# Reading a Minibinder's Interface with a Pseudomonas IclR-ED Protein

The starting design is an 87-residue minibinder that rests its second and third helices against strands and nearby loops of its target, an IclR-ED domain-containing protein from Pseudomonas.

Target sequence: MLLQRALENGGTTTCALRRPETTVDAQIAVENDQNTHQLKITIGPLTASLALPRNDSGKYMALRDHLEDMANGRSESGQLSERAIALMEALDSVNDVLEAGHIAFITPTTNPKLPFGAVVTNEQGEICAAATGSCKDHLAEVVRGQLRPAKEGHGEQA

Starting design: SPPTPKEKKEAKKKIKENIKKVKKLLKEKTFEALIEMMDAFHEIIENVVLVVDDISKEEKKEVVKALQEVPDAMSDNKDLLLEYLFQ

This is the structural model for those sequences.
């Protein structure tokens, strides 16, 4: 309720993070613009900033991963975890190459050489791209190539 | 490197298993189900990338339906997720 209200309207809220042996409180302050939730997250002495796309299916996973990293001390300086930042940047890069009506679904992968995965659908609910990438730019370029095989007459997915 | 036939067979199996998991979990209204559904969602995406050229059009439709339903379920149940976080 309070976190949802903060995400919708802005404001500050507190949530309890569950751990195997303890519960840790996170204070989350939200400032929104048209396309993003701008979050400031505080757990004890740690503070981090995170931007989440408002209308993206990956936002709750990115928030969960970040909160878990902070609660486990993997973001010791109060910065976003490198993993959470990399995933959000990869999503931003994929979104930059989408066409109108496309939706990207993004995931971290278990393959350390290709740690980012994406599936893109069109307005008809068809898969237009399915790709992995080694970094945000590589992932976006593979997606772009699958979406626009174009006038050179390539491609489909993969 | 392209996936081997064994890797493709395993990926197809994981896709089918996780689609079934999403369908089952959509009927539950617990925080644990929503979290398990997110894990299933990511498993589907990772494995679809391996086999997208080798699955049928009908199988692709099932994949897309499952991928779309998870964010919808999270949006429809976000109050439950948020209340759980405040325990």
């Amino acid at each position: 309720m309070l976190l949802q209200r903060a995400l919708e309207n802005g404001g500050t809220t507190t949530c309890a993070l569950r751990r195997p042996e303890t519960t840790v409180d996170a204070q989350i302050a939200v400032e929104n613009d048209q396309n993003t939730h701008q979050l400031k997250i505080t757990i004890g002495p740690l503070t981090a900033s995170l931007a989440l796309p408002r209308n993206d299916s990956g936002k709750y996973m990115a928030l969960r991963d970040h909160l878990e990293d902070m609660a486990n001390g993997r973001s010791e300086s109060g910065q976003l975890s490198e993993r959470a930042i990399a995933l959000m940047e990869a999503l931003d890069s994929v979104n930059d190459v989408l066409e109108a009506g496309h939706i990207a679904f993004i995931t971290p992968t278990t393959n350390p050489k290709l740690p980012f995965g994406a599936v893109v659908t069109n307005e008809q609910g068809e898969i237009c791209a399915a790709a992995t990438g080694s970094c945000k730019d590589h992932l976006a370029e593979v997606v772009r190539g699958q979406l626009r095989p174009a006038k050179e007459g390539h491609g489909e997915q993969a | 490197s392209p996936p081997t036939p064994k890797e493709k067979k395993e990926a197809k199996k994981k896709i089918k298993e996780n689609i079934k998991k999403v369908k089952k979990l959509l009927k539950e209204k617990t925080f644990e189900a929503l979290i398990e559904m997110m894990d299933a969602f990511h498993e589907i995406i990772e494995n679809v990338v391996l086999v997208v050229d080798d699955i049928s059009k009908e199988e692709k439709k099932e994949v897309v339906k499952a991928l779309q339903e998870v964010p919808d379920a999270m949006s429809d149940n976000k109050d439950l997720l948020l209340e759980y976080l405040f325990q």

On helix 2, binder F41, I45, V48 and V49 cover a surface that includes target F105, V119 and A130, while binder H42 and E46 hydrogen bond to target T107 and T110, respectively. Helix 3 contributes K60, V64 and L67. Every structure and outcome here is computed, and none is measured. Mutations are always in the binder, and each variant is built on the current lead, initially the starting design.

## Along the two helices

How is the thermodynamic favorability of binding affected by L to E at position 67?

Result: It is predicted to go down sharply. The leucine lies against target F105 and V119, and with glutamate the binder cannot be placed reliably. Burying a charge against these nonpolar side chains is probably costly.

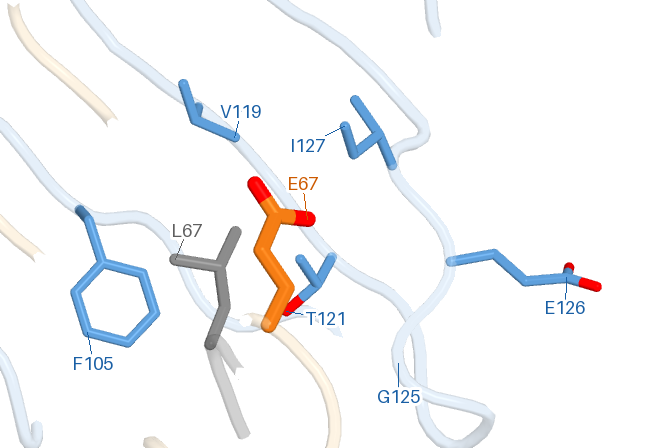
L to E at position 67, with the old side chain gray, the new one orange, and target residues, including F105 and V119, blue. Throughout, dashed lines are the polar contacts of just the one model drawn; the description keeps to bonds found in a majority of the models.

Would swapping the current lead for the variant with K to R at position 78 improve our hit?

Result: No, it is predicted to be a lateral change, so the lead stays. The lysine has no consistent partner, and arginine only grazes target Q4 and Y60 as the binder shifts.

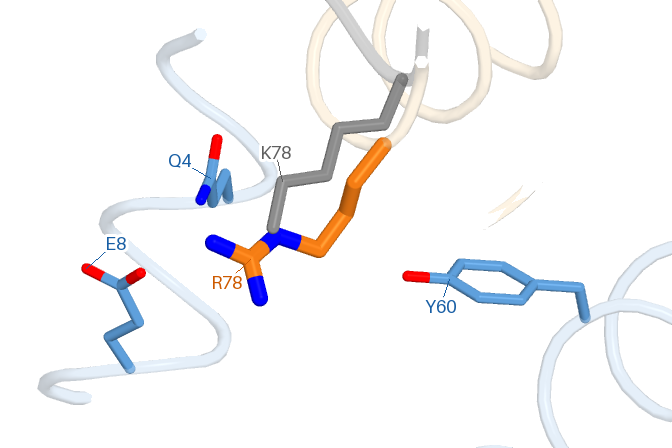
K to R at position 78, with target Q4, E8 and Y60.

Does H to S at position 42 represent an improvement in binding?

Result: Yes, a predicted improvement, and this variant becomes the current lead. Serine keeps the hydrogen bond to target T107 without the ring's bulk. The binder resettles, bringing its M38, F41 and I45 against target R64, M61 and G117, respectively. The smaller side chain may let helix 2 sit closer.

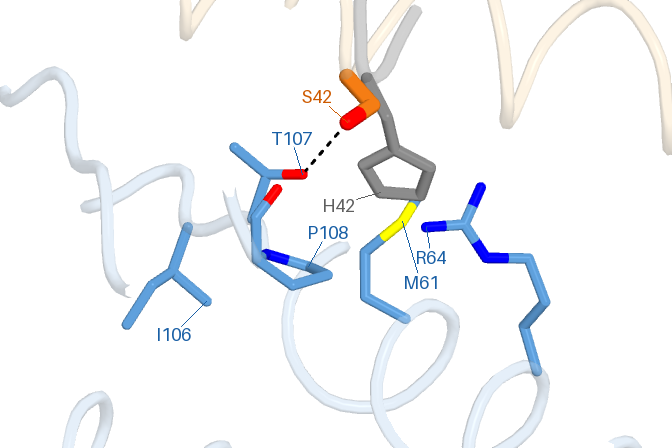
H to S at position 42, with target M61, R64 and T107.

## Over the target's strands

Can we tell whether L to F at position 67 damages the interface?

Result: Yes, modelled binding suffers badly. Phenylalanine keeps target V119 but loses target F105, and new contacts from binder P71 and M74 to target N55 and S57 do not compensate. Since both a charge and a larger ring fare poorly, this site seems to select for shape as well as nonpolar character.

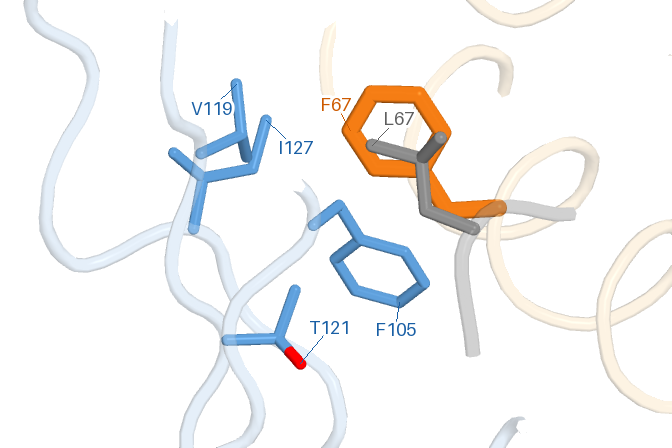
L to F at position 67, with target F105, V119 and T121.

Do I to L at position 45 and V to W at position 63 together strengthen binding?

Result: No, predicted binding gets much weaker. In the lead, binder I45 spans target F105 to T107 and G117 to V119, while binder V63 touches target I127. The variant has no dependable placement. Altered branching or tryptophan's bulk could be responsible, and we cannot separate them.

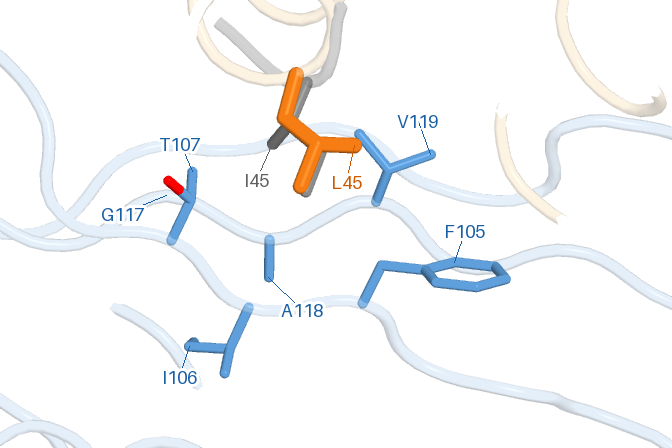
I to L at position 45, with target F105, T107 and V119.

Is the variant with I to L at position 45, now joined by M to Q at position 74, predicted to bind less well than the current lead?

Result: Yes, far weaker binding is predicted. Leucine reaches the same target residues as isoleucine, but glutamine gives up methionine's contact with target Y60, and the binder moves. The same neighbors do not guarantee the same fit, so either mutation may contribute.

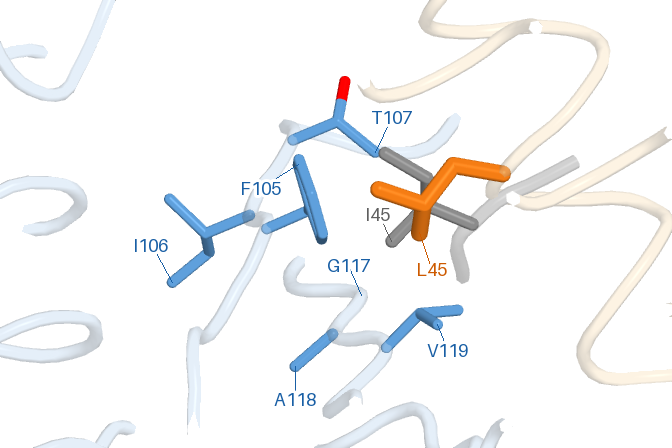
I to L at position 45, with target I106, G117 and A118.

How is the favorability of binding affected by I to V at position 45 with Q to F at position 87?

Result: It goes down in the prediction. Valine no longer reaches target F105 or I106, and the shifted binder loses contacts with target M61 and R64, including the salt bridge from binder D39. Neither residue at position 87 engages the target steadily, which suggests, without proving, that the shorter valine is the problem.

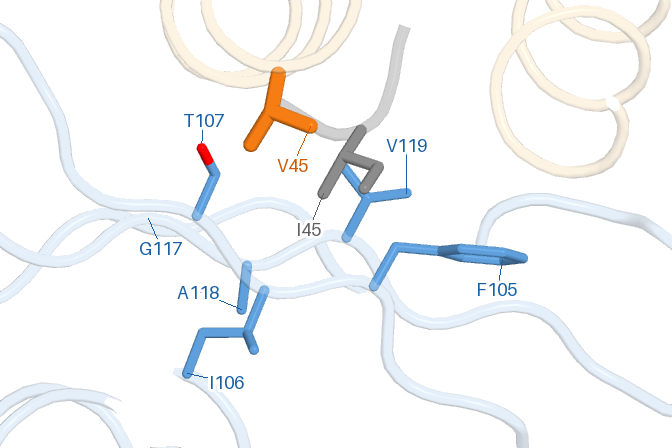
I to V at position 45, with target F105, I106 and V119.

Would trading the current lead for the variant with V to L at position 49 improve our hit?

Result: No, it is a large predicted setback. Leucine retains target A130, A131 and T132 and adds target G117, but binder I45 loses target G117, A118 and V119. The longer side chain appears to crowd out its neighbor. A new backbone hydrogen bond between binder F86 and target A16 does not make up the difference.

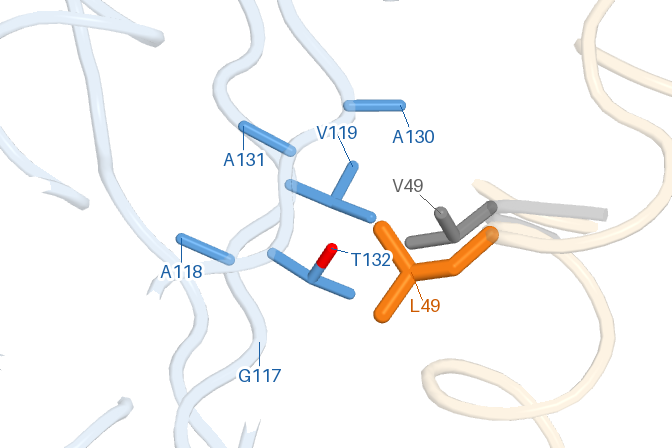
V to L at position 49, with target G117, A130 and T132.

## The flanks of the helix 2 patch

Is E to R at position 46 an improvement in binding?

Result: No, a predicted regression. Glutamate hydrogen bonds to both the backbone and side chain of target T110. Arginine stays against target T109 but bonds to the backbone of target P108 instead. This loop seems better served by a hydrogen bond acceptor than by a long, positively charged donor.

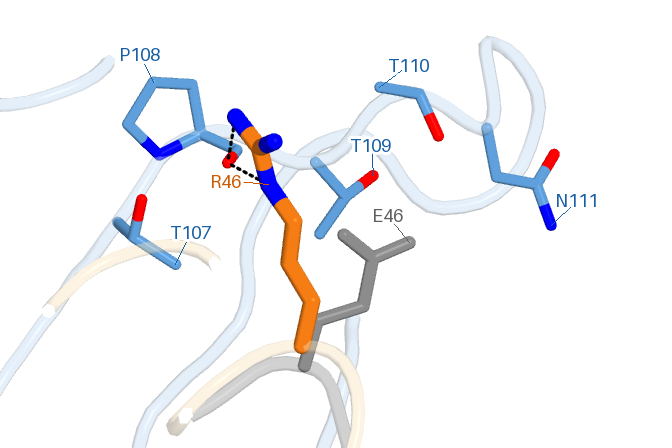
E to R at position 46, with target P108, T109 and T110.

Can we tell whether D to P at position 39 with E to H at position 46 harms the interface?

Result: Yes, binding is expected to suffer greatly. The pair removes the carboxylates that engage target R64 and T110, and no trustworthy bound arrangement emerges. Proline may also distort helix 2, since it lacks the backbone NH that helices use for hydrogen bonding. Each mutation's share is unknown.

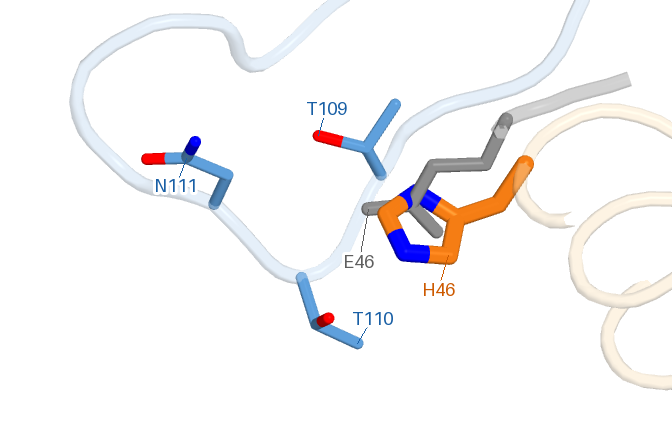
E to H at position 46, with target T109, T110 and N111.

Does M to F at position 38 strengthen binding?

Result: No, computed binding gets weaker. Methionine touches target Y60, M61 and R64, whereas phenylalanine misses Y60. A flexible chain may follow this target helix better than a rigid ring.

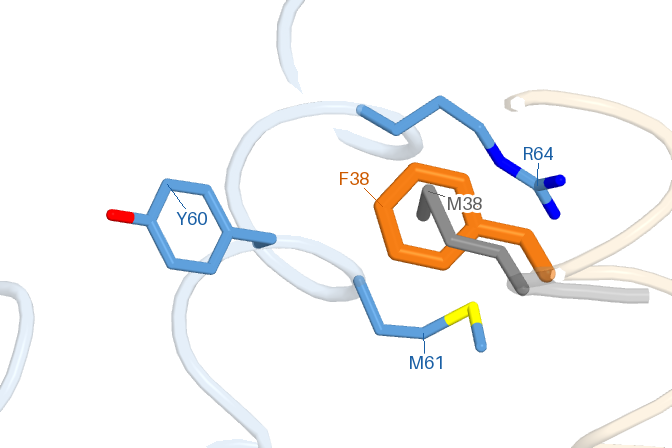
M to F at position 38, with target Y60, M61 and R64.

Is the variant with E to K at position 46 and Q to I at position 87 expected to bind less well than the current lead?

Result: Yes, much weaker binding is expected. Lysine keeps target T109 but loses the hydrogen bonds to target T110. The binder shifts, and its F41 leaves target M61, while position 87 still has no stable partner. This fits a preference for glutamate at position 46, though lysine is not tested alone.

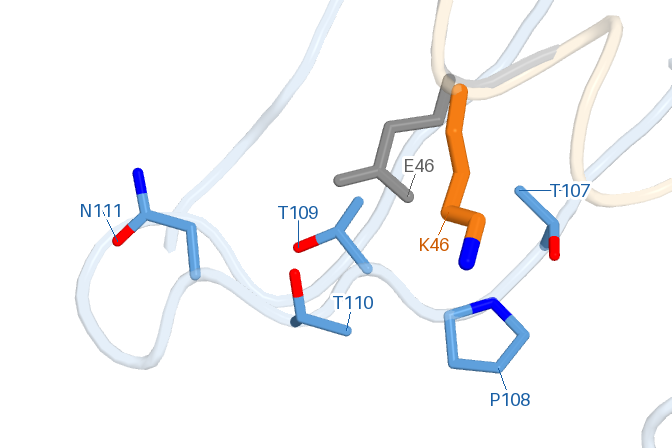
E to K at position 46, with target T109 and T110.

## The end of helix 3 and the tail

How do K to P at position 78 and Q to N at position 87 affect the favorability of binding?

Result: It is predicted to be essentially unaffected, and the lead stays. Position 78 trades target L7, which lysine touches in the current lead, for target L3, and position 87 remains unengaged. In the shifted complex, binder L82 meets target L67. The contacts do not clearly explain why this helix tolerates proline.

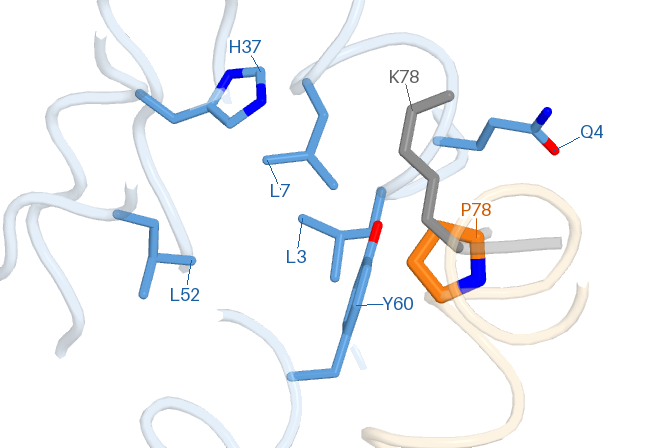
K to P at position 78, with target L3, L7 and Y60.

Would replacing the current lead with the variant carrying K to L at position 78 and L to Y at position 85 improve our hit?

Result: Yes, a large predicted improvement, and this becomes the current lead, with S42 retained. Binder L78 keeps target L7 and adds target H37, L52 and Y60, a largely nonpolar setting that plausibly suits leucine better than lysine. Binder Y85 keeps target L67, extends to target E68 and A71, and forms a backbone hydrogen bond with target R18. Binder S75 also gains hydrogen bonds to target R54 and Y60. The credit belongs to the pair.

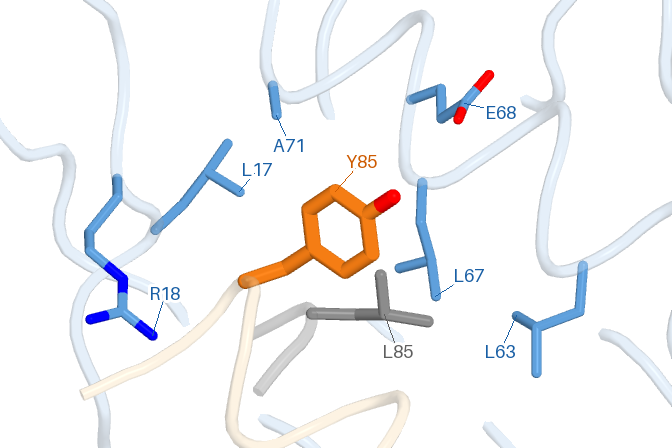
L to Y at position 85, with target R18, L67, E68 and A71.

Does L to V at position 82 represent an improvement?

Result: No, modelled binding is neither better nor worse, so leucine stays. Valine keeps target L7 but loses target L3, L39 and L67. Other contacts rearrange, with binder S75 exchanging target R54 for H37 and binder D72 meeting target R54, which may offset the loss.

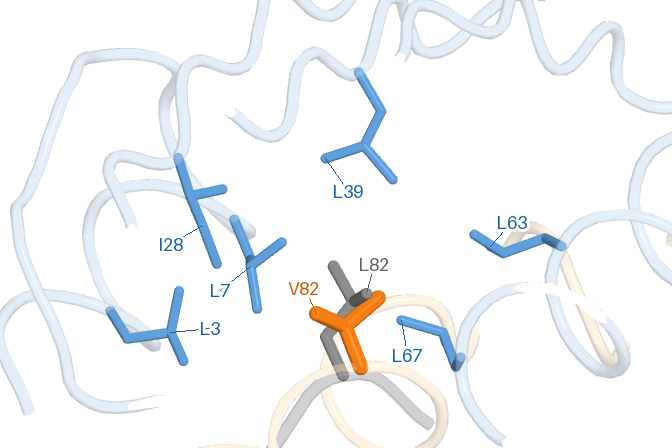
L to V at position 82, with target L3, L7, L39 and L67.

Can we tell whether S to W at position 75 with E to W at position 83 damages the interface?

Result: Yes, predicted binding suffers. Binder W75 reaches target Q4, L7, L52 and K59 but forfeits serine's hydrogen bonds to target R54 and Y60. Binder W83 lies against target L17, R18, R19 and V24 but loses the backbone hydrogen bond to R18. The binder shifts, and the added bulk apparently cannot replace those polar links.

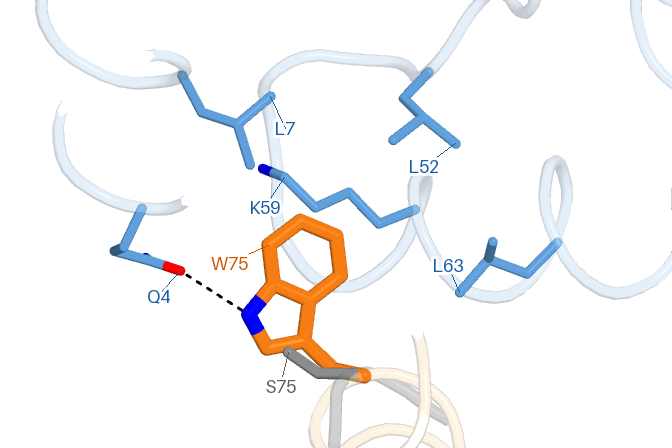
S to W at position 75, with the old binder laid onto the new pose beside target Q4, L7, L52 and K59.

## The whole interface

The best design carries H to S at position 42, K to L at position 78 and L to Y at position 85. It is predicted to bind far better than the start, with a confidently modelled interface.

Final design: SPPTPKEKKEAKKKIKENIKKVKKLLKEKTFEALIEMMDAFSEIIENVVLVVDDISKEEKKEVVKALQEVPDAMSDNLDLLLEYYFQ

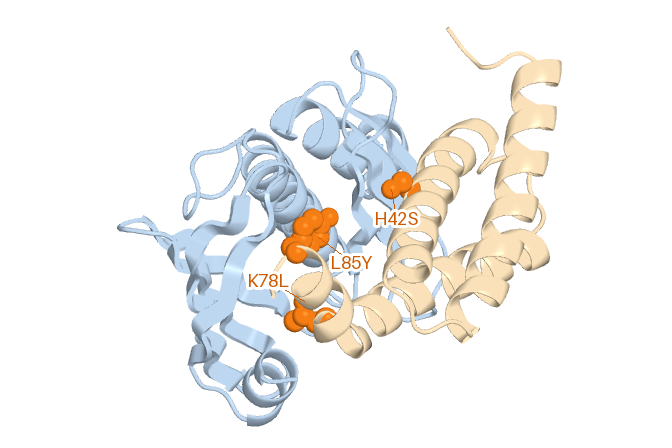
The final complex, with the target pale blue, the binder pale orange, and side chains that differ from the start as orange spheres.

What does this target want from a binder? Over its strands, the predictions favor closely fitted aliphatic side chains: binder I45, V49 and L67. Beside these, they favor a small hydrogen bonding serine at position 42, flexible methionine at 38, and glutamate at 46 for target T110, with binder D39 paired to target R64. Farther along helix 3, they favor leucine at 78 together with tyrosine at 85, while position 82 accepts leucine or valine.

The predictions argue against glutamate or phenylalanine at 67, a longer side chain at 49, a ring at 38, positive charge at 46, and paired tryptophans at 75 and 83. Replacing binder I45 or putting proline at 39 also looks risky, although that evidence comes only from double mutations.